The starting design was a nanobody set against an HTH cro/C1-type domain-containing protein, with its framework and CDR2 lying on the target's helices and its CDR3 reaching a neighboring polar patch. All structures and outcomes here were computed rather than measured, so every verdict on binding is a prediction from a modelled interface.

Target: MTYTIELLNMVKAKYDLASDYQLSKKLGVSTSRVSNWMKEKSSMDWDMAFQVADLLGMDDQKVVYGLLEDKYENPRLINVLSEGRTA

Starting design: QVQLVETGGGLVQPGGSLRLSCTASGYFDSSTSYNWVRQAPGKGLEWLSGIFEERGKIYYVDSVKGRFTISRDNAKNTLYLQMNSLQPDDTAVYFCARELTSDDDSNKVYWGQGTQVTVSS

Folding the sequences together gives this model.
Amino acid sequence: MTYTIELLNMVKAKYDLASDYQLSKKLGVSTSRVSNWMKEKSSMDWDMAFQVADLLGMDDQKVVYGLLEDKYENPRLINVLSEGRTA
Amino acid sequence: QVQLVETGGGLVQPGGSLRLSCTASGYFDSSTSYNWVRQAPGKGLEWLSGIFEERGKIYYVDSVKGRFTISRDNAKNTLYLQMNSLQPDDTAVYFCARELTSDDDSNKVYWGQGTQVTVSS
């Protein structure tokens, strides 16, 4: 499960959104974009990450850093990012 | 296909300055963010700064705030990072990254290949 999906599930839970459609309306994005994120075909864009951090009351730098893992397709680099985040 | 090419890296003495450029080529629909990220030897990636069009914000991590300035020139399709007061700890490979949303409702991040910055006396 990607960090993108973790964040999206937290938004759904916090705002009692029963569907990905309701989530798409909450975030102001198309249902296709939400579907692509939930299917791991793409990751949440960094600009949206700031909106999501605000909605969740999270540190926006931590959200942006966490999304780096979703945006690299090199497995070696993904492992380095995970270690950097936990450090 | 979108290609990003970083230039402007090199060897500089402590306290010195460099300006990195990131020029995009190929077809763009739109970019939603323009970012600089670096990787120091033996460390993970560090996000440094970004321009976020939809929020109208420019953002810097604390470690570079006041020393680094991000800017862009739309006519040249180029992103810049002006780096002043460089210190040995700024030694890293510097990458630019752009995020785009296309007409197929997907978003994708494009990365440059990186440019080496070495700060050493």

Numbering is sequential along each chain, not by an antibody scheme. The binder's framework residues L45, W47 and W111 covered a hydrophobic surface that included target V64, L68 and Y72, while CDR2 gathered around target F50. In CDR3, E99 formed a salt bridge with target K71, and D105 and N107 supplied hydrogen bonds.

## Variant 1: T101I and N107T

In CDR3, T101 only grazed target R33, while N107 hydrogen-bonded to target W37, S42 and the S43 backbone. With both replaced, the model found the design more likely to bind, and it became the best design so far.

I101 packed against target R33. T107 gave up the bond to target W37, but still bonded to S42 and S43 and now touched D45. The added packing may have helped, though neither edit can be credited alone.

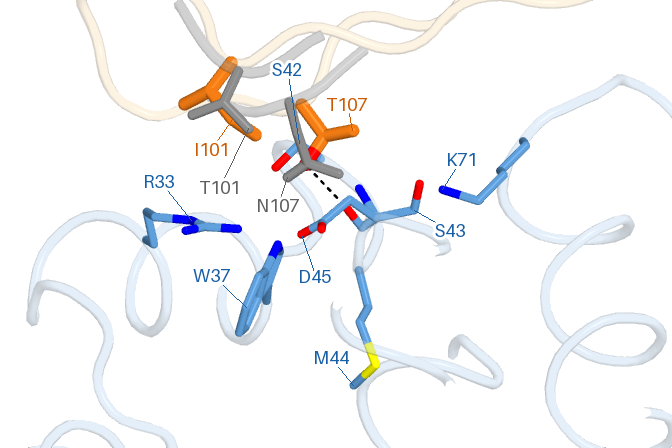
N107T and T101I, with old side chains in gray, new ones in orange, and target residues including R33, S42 and D45 in blue. Throughout, dashed lines are the polar contacts of just the one model drawn; a bond that most other predictions lack is treated as absent in the text.

## Variant 2: I101E and D105N

Binder I101 rested on target R33, and D105 hydrogen-bonded to target S30, S32 and N36. The edited design was predicted to be less likely to bind. It had no reliable pose, so contacts could not explain why.

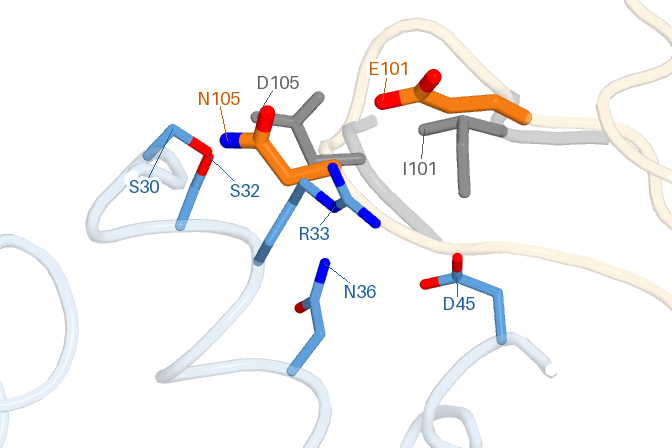
D105N and I101E laid onto the earlier pose, near target S30, S32, R33 and N36.

## Variant 3: N35W and T107H

N35 in CDR1 touched target W46, and T107 in CDR3 lay along target S42, S43 and D45. Enlarging both made binding less likely, by the model. The binder could not be placed with confidence, so crowding by the new rings is only a guess.

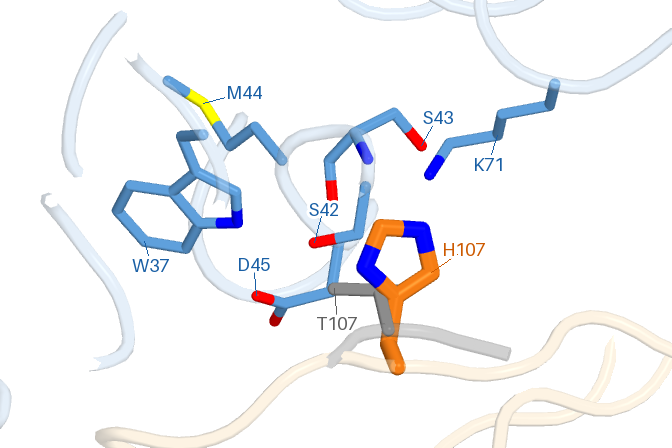
T107H laid onto the earlier pose, beside target W37, S42, S43 and D45.

## Variant 4: I101D

This edit put an acid in place of the CDR3 isoleucine resting on target R33. The model judged the result less likely to bind.

D101 found no lasting contact, the pose moved, and binder D105 lost its bonds to target S30 and S32. An arginine has a hydrocarbon stem as well as a charge, and this position seemed better placed for packing than for a salt bridge.

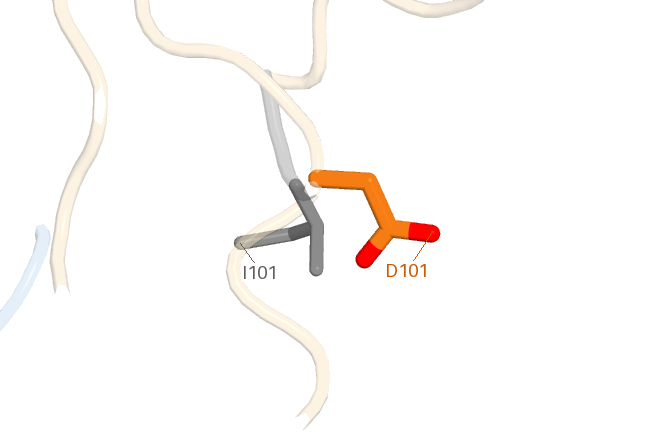
I101D with the old binder laid onto the new pose and no target residue near enough to draw.

## Variant 5: F52M and V109I

F52 in CDR2 sat against target W46, D47 and F50, and V109 in CDR3 against target K71. By the model, this variant was more likely to bind, and both edits were carried forward.

The new residues kept the same partners, and binder D62 gained a backbone hydrogen bond to target Q61. Flexible methionine or larger isoleucine may have fitted more snugly, but the contacts did not say which.

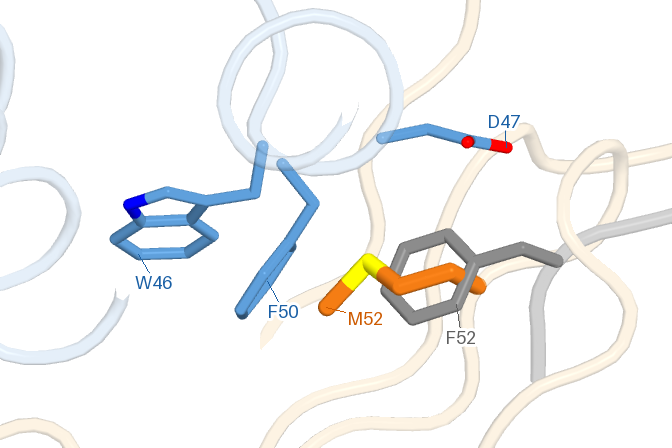
F52M against target W46, D47 and F50.

## Variant 6: E99F and D105G

Binder E99 paired with target K71 and bonded to the W46 backbone, while D105 bonded to target S30, S32 and N36. Replacing both left the design far less likely to bind in the model, with no trustworthy pose. Phenylalanine can make neither of glutamate's polar links, a plausible cost, though the glycine may have contributed.

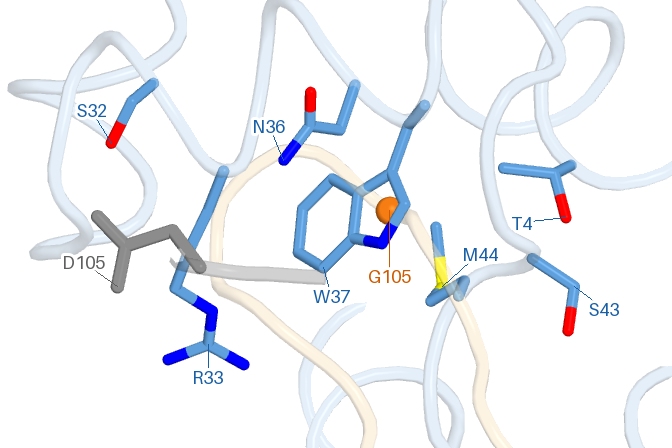
D105G laid onto the earlier pose, near target S32, R33 and N36.

## Variant 7: T107S

Binder T107 bonded to target S42 and S43 and touched D45. Removing its methyl group left the design about as likely to bind, by the model, and threonine stayed.

S107 lost the packing on target D45 but gained a hydrogen bond to W37, apparently an even trade.

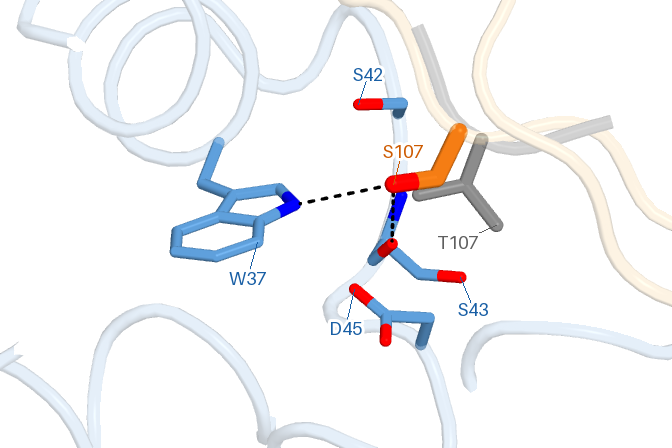
T107S among target W37, S42, S43 and D45.

## Variant 8: E53R and D105G

E53 in CDR2 made a backbone hydrogen bond to target D47, and D105 in CDR3 engaged target S30, S32, R33 and N36. This pair of edits made predicted binding less likely.

The pose shifted, R53 found no steady partner, and G105 only brushed the target. Reversing the charge produced no salt bridge, so the lost bonds probably went uncompensated.

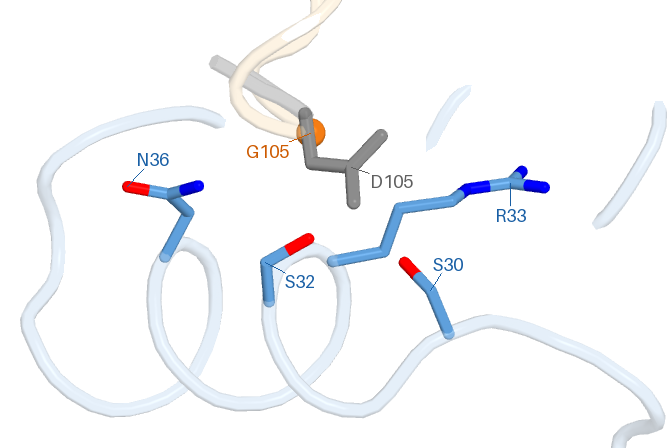
D105G beside target S30, S32, R33 and N36.

## Variant 9: E53N and R55H

In CDR2, E53 bonded to target D47, while R55 lay on target F50 and Q51 and formed a salt bridge with D54. The model rated the variant less likely to bind.

In an altered pose, N53 bonded to target D47, but H55 held no stable contact. Histidine, shorter and mostly neutral, likely could not replace arginine on this acidic surface.

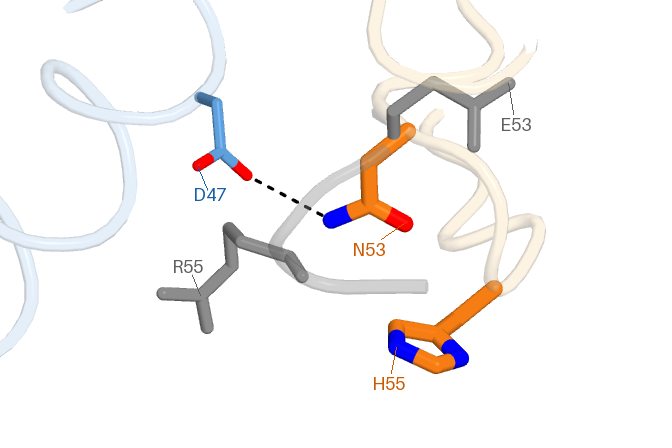
R55H and E53N near target D47, with the old binder laid onto the new pose.

## Variant 10: T32I, E99N and D105N

T32 in CDR1 skimmed target D45 and D47. In CDR3, E99 linked target W46 and K71, and D105 bonded to target S30, S32 and N36. With all three changed, binding was computed to be far less likely.

No dependable pose emerged. As in variant 6, losing the binder's charge at 99 was a reasonable suspect, but it was not isolated.

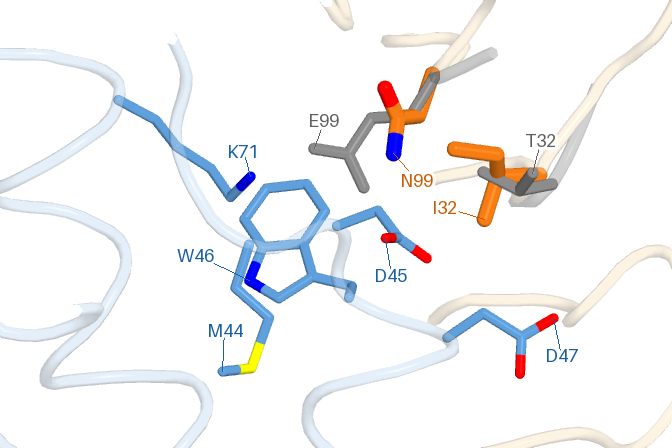
E99N and T32I laid onto the earlier pose, near target D45, W46, D47 and K71.

## Variant 11: S106L

S106 in CDR3 made only glancing contact with target N36 and S42. Leucine made the design far more likely to bind, by the model, and this became the best design so far.

L106 packed against target N36 and K41. The pose adjusted, bringing binder V37 onto target Y72 and easing binder I109 off target K71. Leucine probably filled space that serine left open, using the carbon-rich parts of polar side chains as a packing surface.

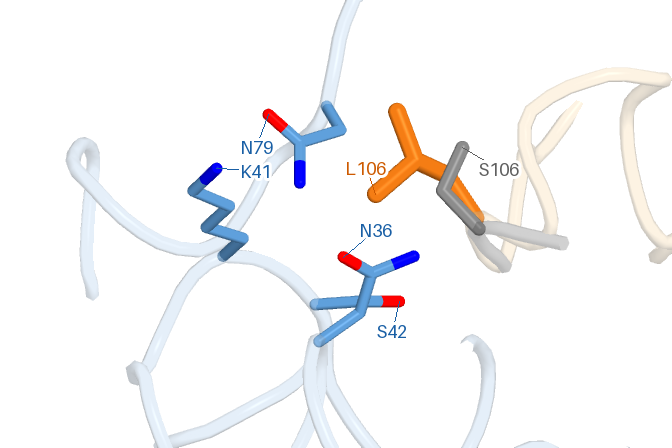
S106L beside target N36, K41, S42 and N79.

## Variant 12: T32S

Binder T32 lay at the fringe of target D45 and D47. Trimmed to serine, it gave a design the model considered less likely to bind. S32 had no consistent contact, but so small a loss did not clearly explain the result.

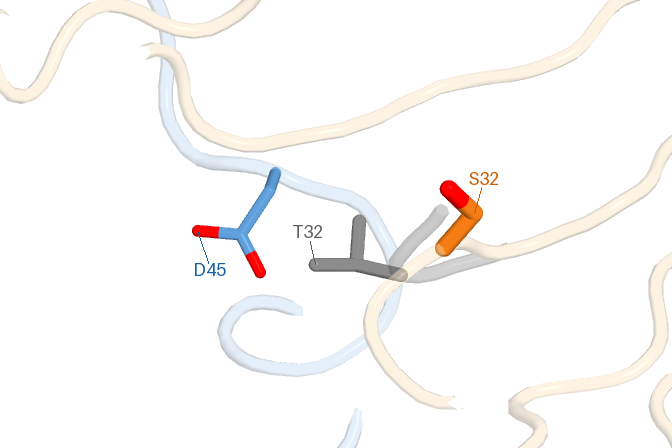
T32S near target D45.

## Variant 13: D105S and Y110N

In CDR3, D105 bonded to target S30, S32 and N36, and Y110 leaned on target E83. The variant came out far less likely to bind in the prediction.

S105 kept its packing and backbone bond but lost the bonds to both target serines, while N110 merely grazed target V80. Either loss, or both, could have been responsible.

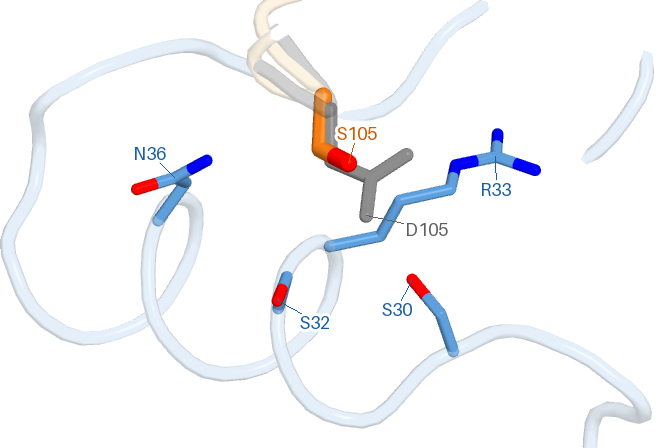
D105S beside target S30, S32, R33 and N36.

## Variant 14: N35M

By now, N35 in CDR1 only just reached target W46. Methionine there made modelled binding far less likely.

M35 did pack against target W46, but binder V37 lost its contact with target Y72. The longer side chain may have disturbed the surrounding fit, a reminder that a new contact is not always a gain.

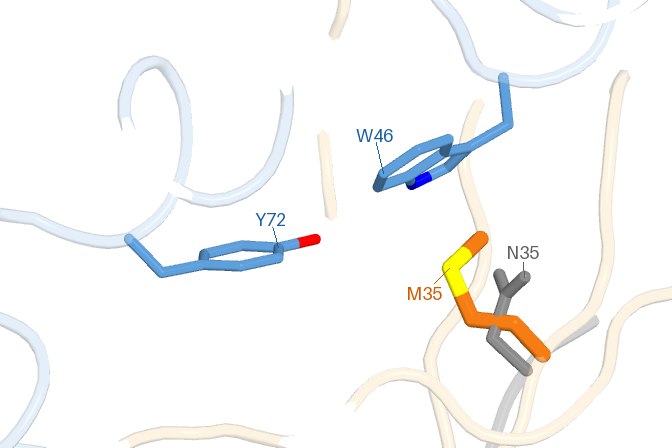
N35M with target W46 and Y72.

## Variant 15: M52R and I109S

Binder M52 nestled against target W46, D47 and F50, while I109 lay loosely near target K71, N79 and L81. According to the model, the edited design was far less likely to bind.

R52 formed a salt bridge with target D47 but left both aromatic rings, and S109 scarcely touched target N79. The charge pair apparently could not repay the lost hydrophobic packing.

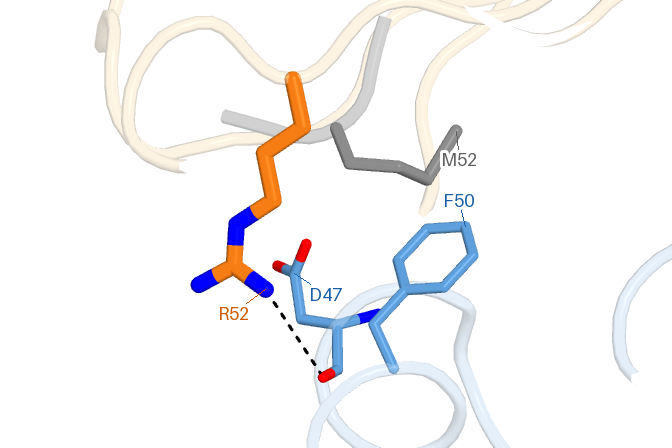
M52R near target D47 and F50, with the old binder laid onto the new pose.

## Variant 16: I101H and K108W

In CDR3, I101 packed against target R33 and D45, and K108 against target L81. Swapping in two rings made the design far less likely to bind, by the model.

W108 still touched target L81, whereas H101 had no steady partner. That echoed variant 4 and pointed toward the loss of isoleucine, without clearing the tryptophan.

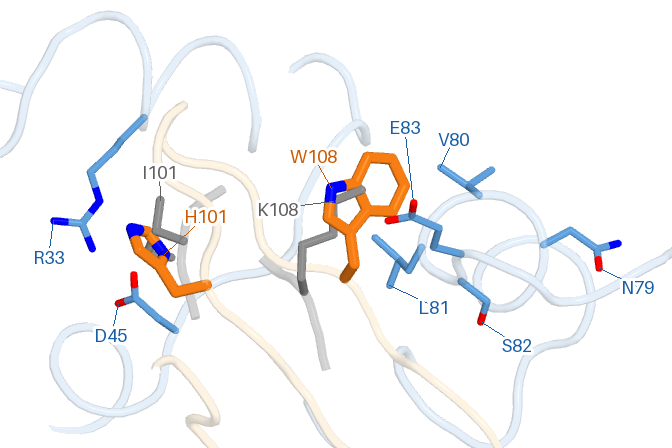
K108W and I101H with target R33, D45, N79 and L81.

## Variant 17: T32S, D105G and K108Y

Binder T32 skimmed target D45 and D47, D105 bonded to target S30, S32 and N36, and K108 rested on target L81. The model found this combination more likely to bind, and all three edits were kept.

Y108 spanned target N79 and L81, G105 retained only the backbone bond to target N36, and binder S32 had no lasting contact. Binder E46 and V61 also picked up target Y65. Since T32S alone had hurt, tyrosine's broader packing was a plausible source of the gain, though the edits may have acted together.

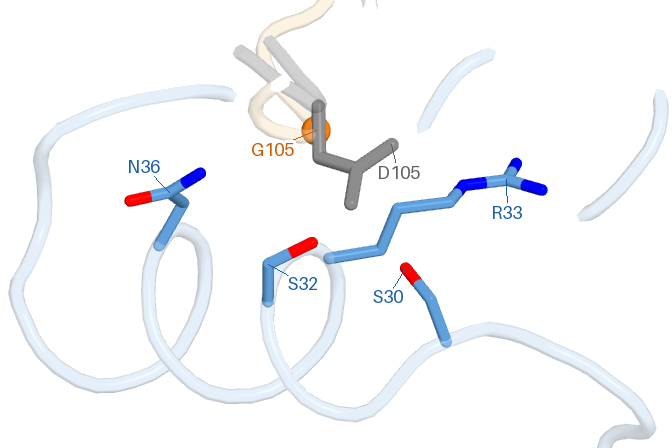
D105G with target S30, S32, R33 and N36.

## Variant 18: L100F and L106W

In CDR3, L100 brushed target L81, and L106 sat against target N36 and K41. With both made aromatic, binding was predicted to be far less likely.

F100 made no steady contact, and W106 kept target K41 but traded N36 for V80. Tryptophan may have been too large for the spot leucine occupied.

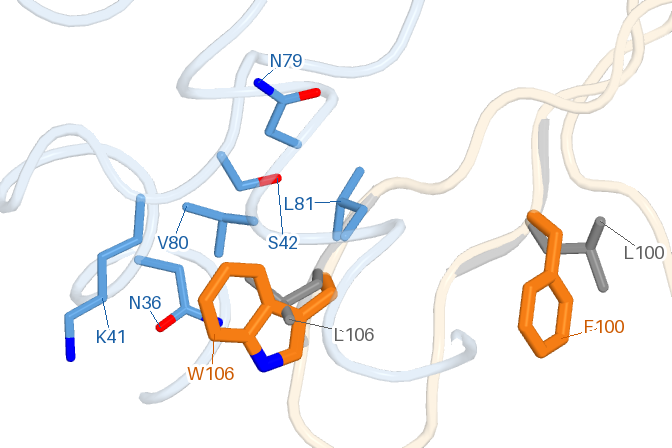
L106W and L100F near target N36, K41, V80 and L81.

## Variant 19: M52H, Y59M and G105W

Binder M52 touched target W46, D47 and F50, Y59 also lay on target F50, and G105 bonded through its backbone to target N36. The model rated this variant far less likely to bind.

The pose changed. H52 lost target D47, M59 moved to target W46, Q61, V64 and Y65, and W105 exchanged its bond for packing on target R33. Framework L45, E46 and W47 each lost a contact, suggesting that the binder as a whole sat less well.

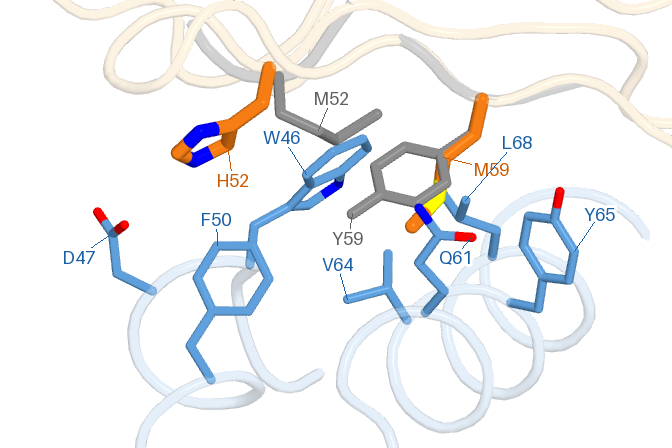
M52H and Y59M near target W46, F50, Q61 and Y65, with the old binder laid onto the new pose.

## The final design

Variant 17 was the best overall and, by the model, far more likely to bind than the start, with a confidently predicted interface. It carried T32S, F52M, T101I, D105G, S106L, N107T, K108Y and V109I.

Final design: QVQLVETGGGLVQPGGSLRLSCTASGYFDSSSSYNWVRQAPGKGLEWLSGIMEERGKIYYVDSVKGRFTISRDNAKNTLYLQMNSLQPDDTAVYFCARELISDDGLTYIYWGQGTQVTVSS

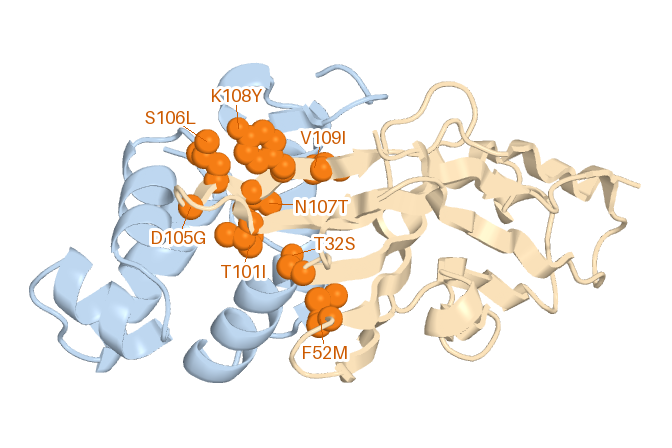
The final complex, with the target in pale blue, the binder in pale orange, and side chains that differ from the start as orange spheres.

## What this target wants

The predictions favored hydrophobic cover for the target's aromatic residues: binder W47, M52 and Y59 over the patch formed by target W46 and F50, and binder V37, L45 and W111 on target Y72. Beside these sat two long charged side chains, binder E99 paired with target K71 and binder R55 with a target acid, finally D47. Every variant replacing either fared worse, though always alongside other edits.

In CDR3, the model favored aliphatic side chains on a polar-looking surface. The clearest evidence, from single edits, was for I101 against target R33 and L106 against target N36 and K41. Binder position 107 accepted threonine or serine, and Y108, I109 and Y110 ran along the target strand at N79 to L81. Position 105 depended on context, since its aspartate was given up in several losing variants and in the final design.

The predictions argued against aspartate at binder position 101 and larger side chains at 35. More tentatively, from combined edits, they discouraged bulky rings at 100 and 106, and trading the hydrophobic packing at 52 for a salt bridge.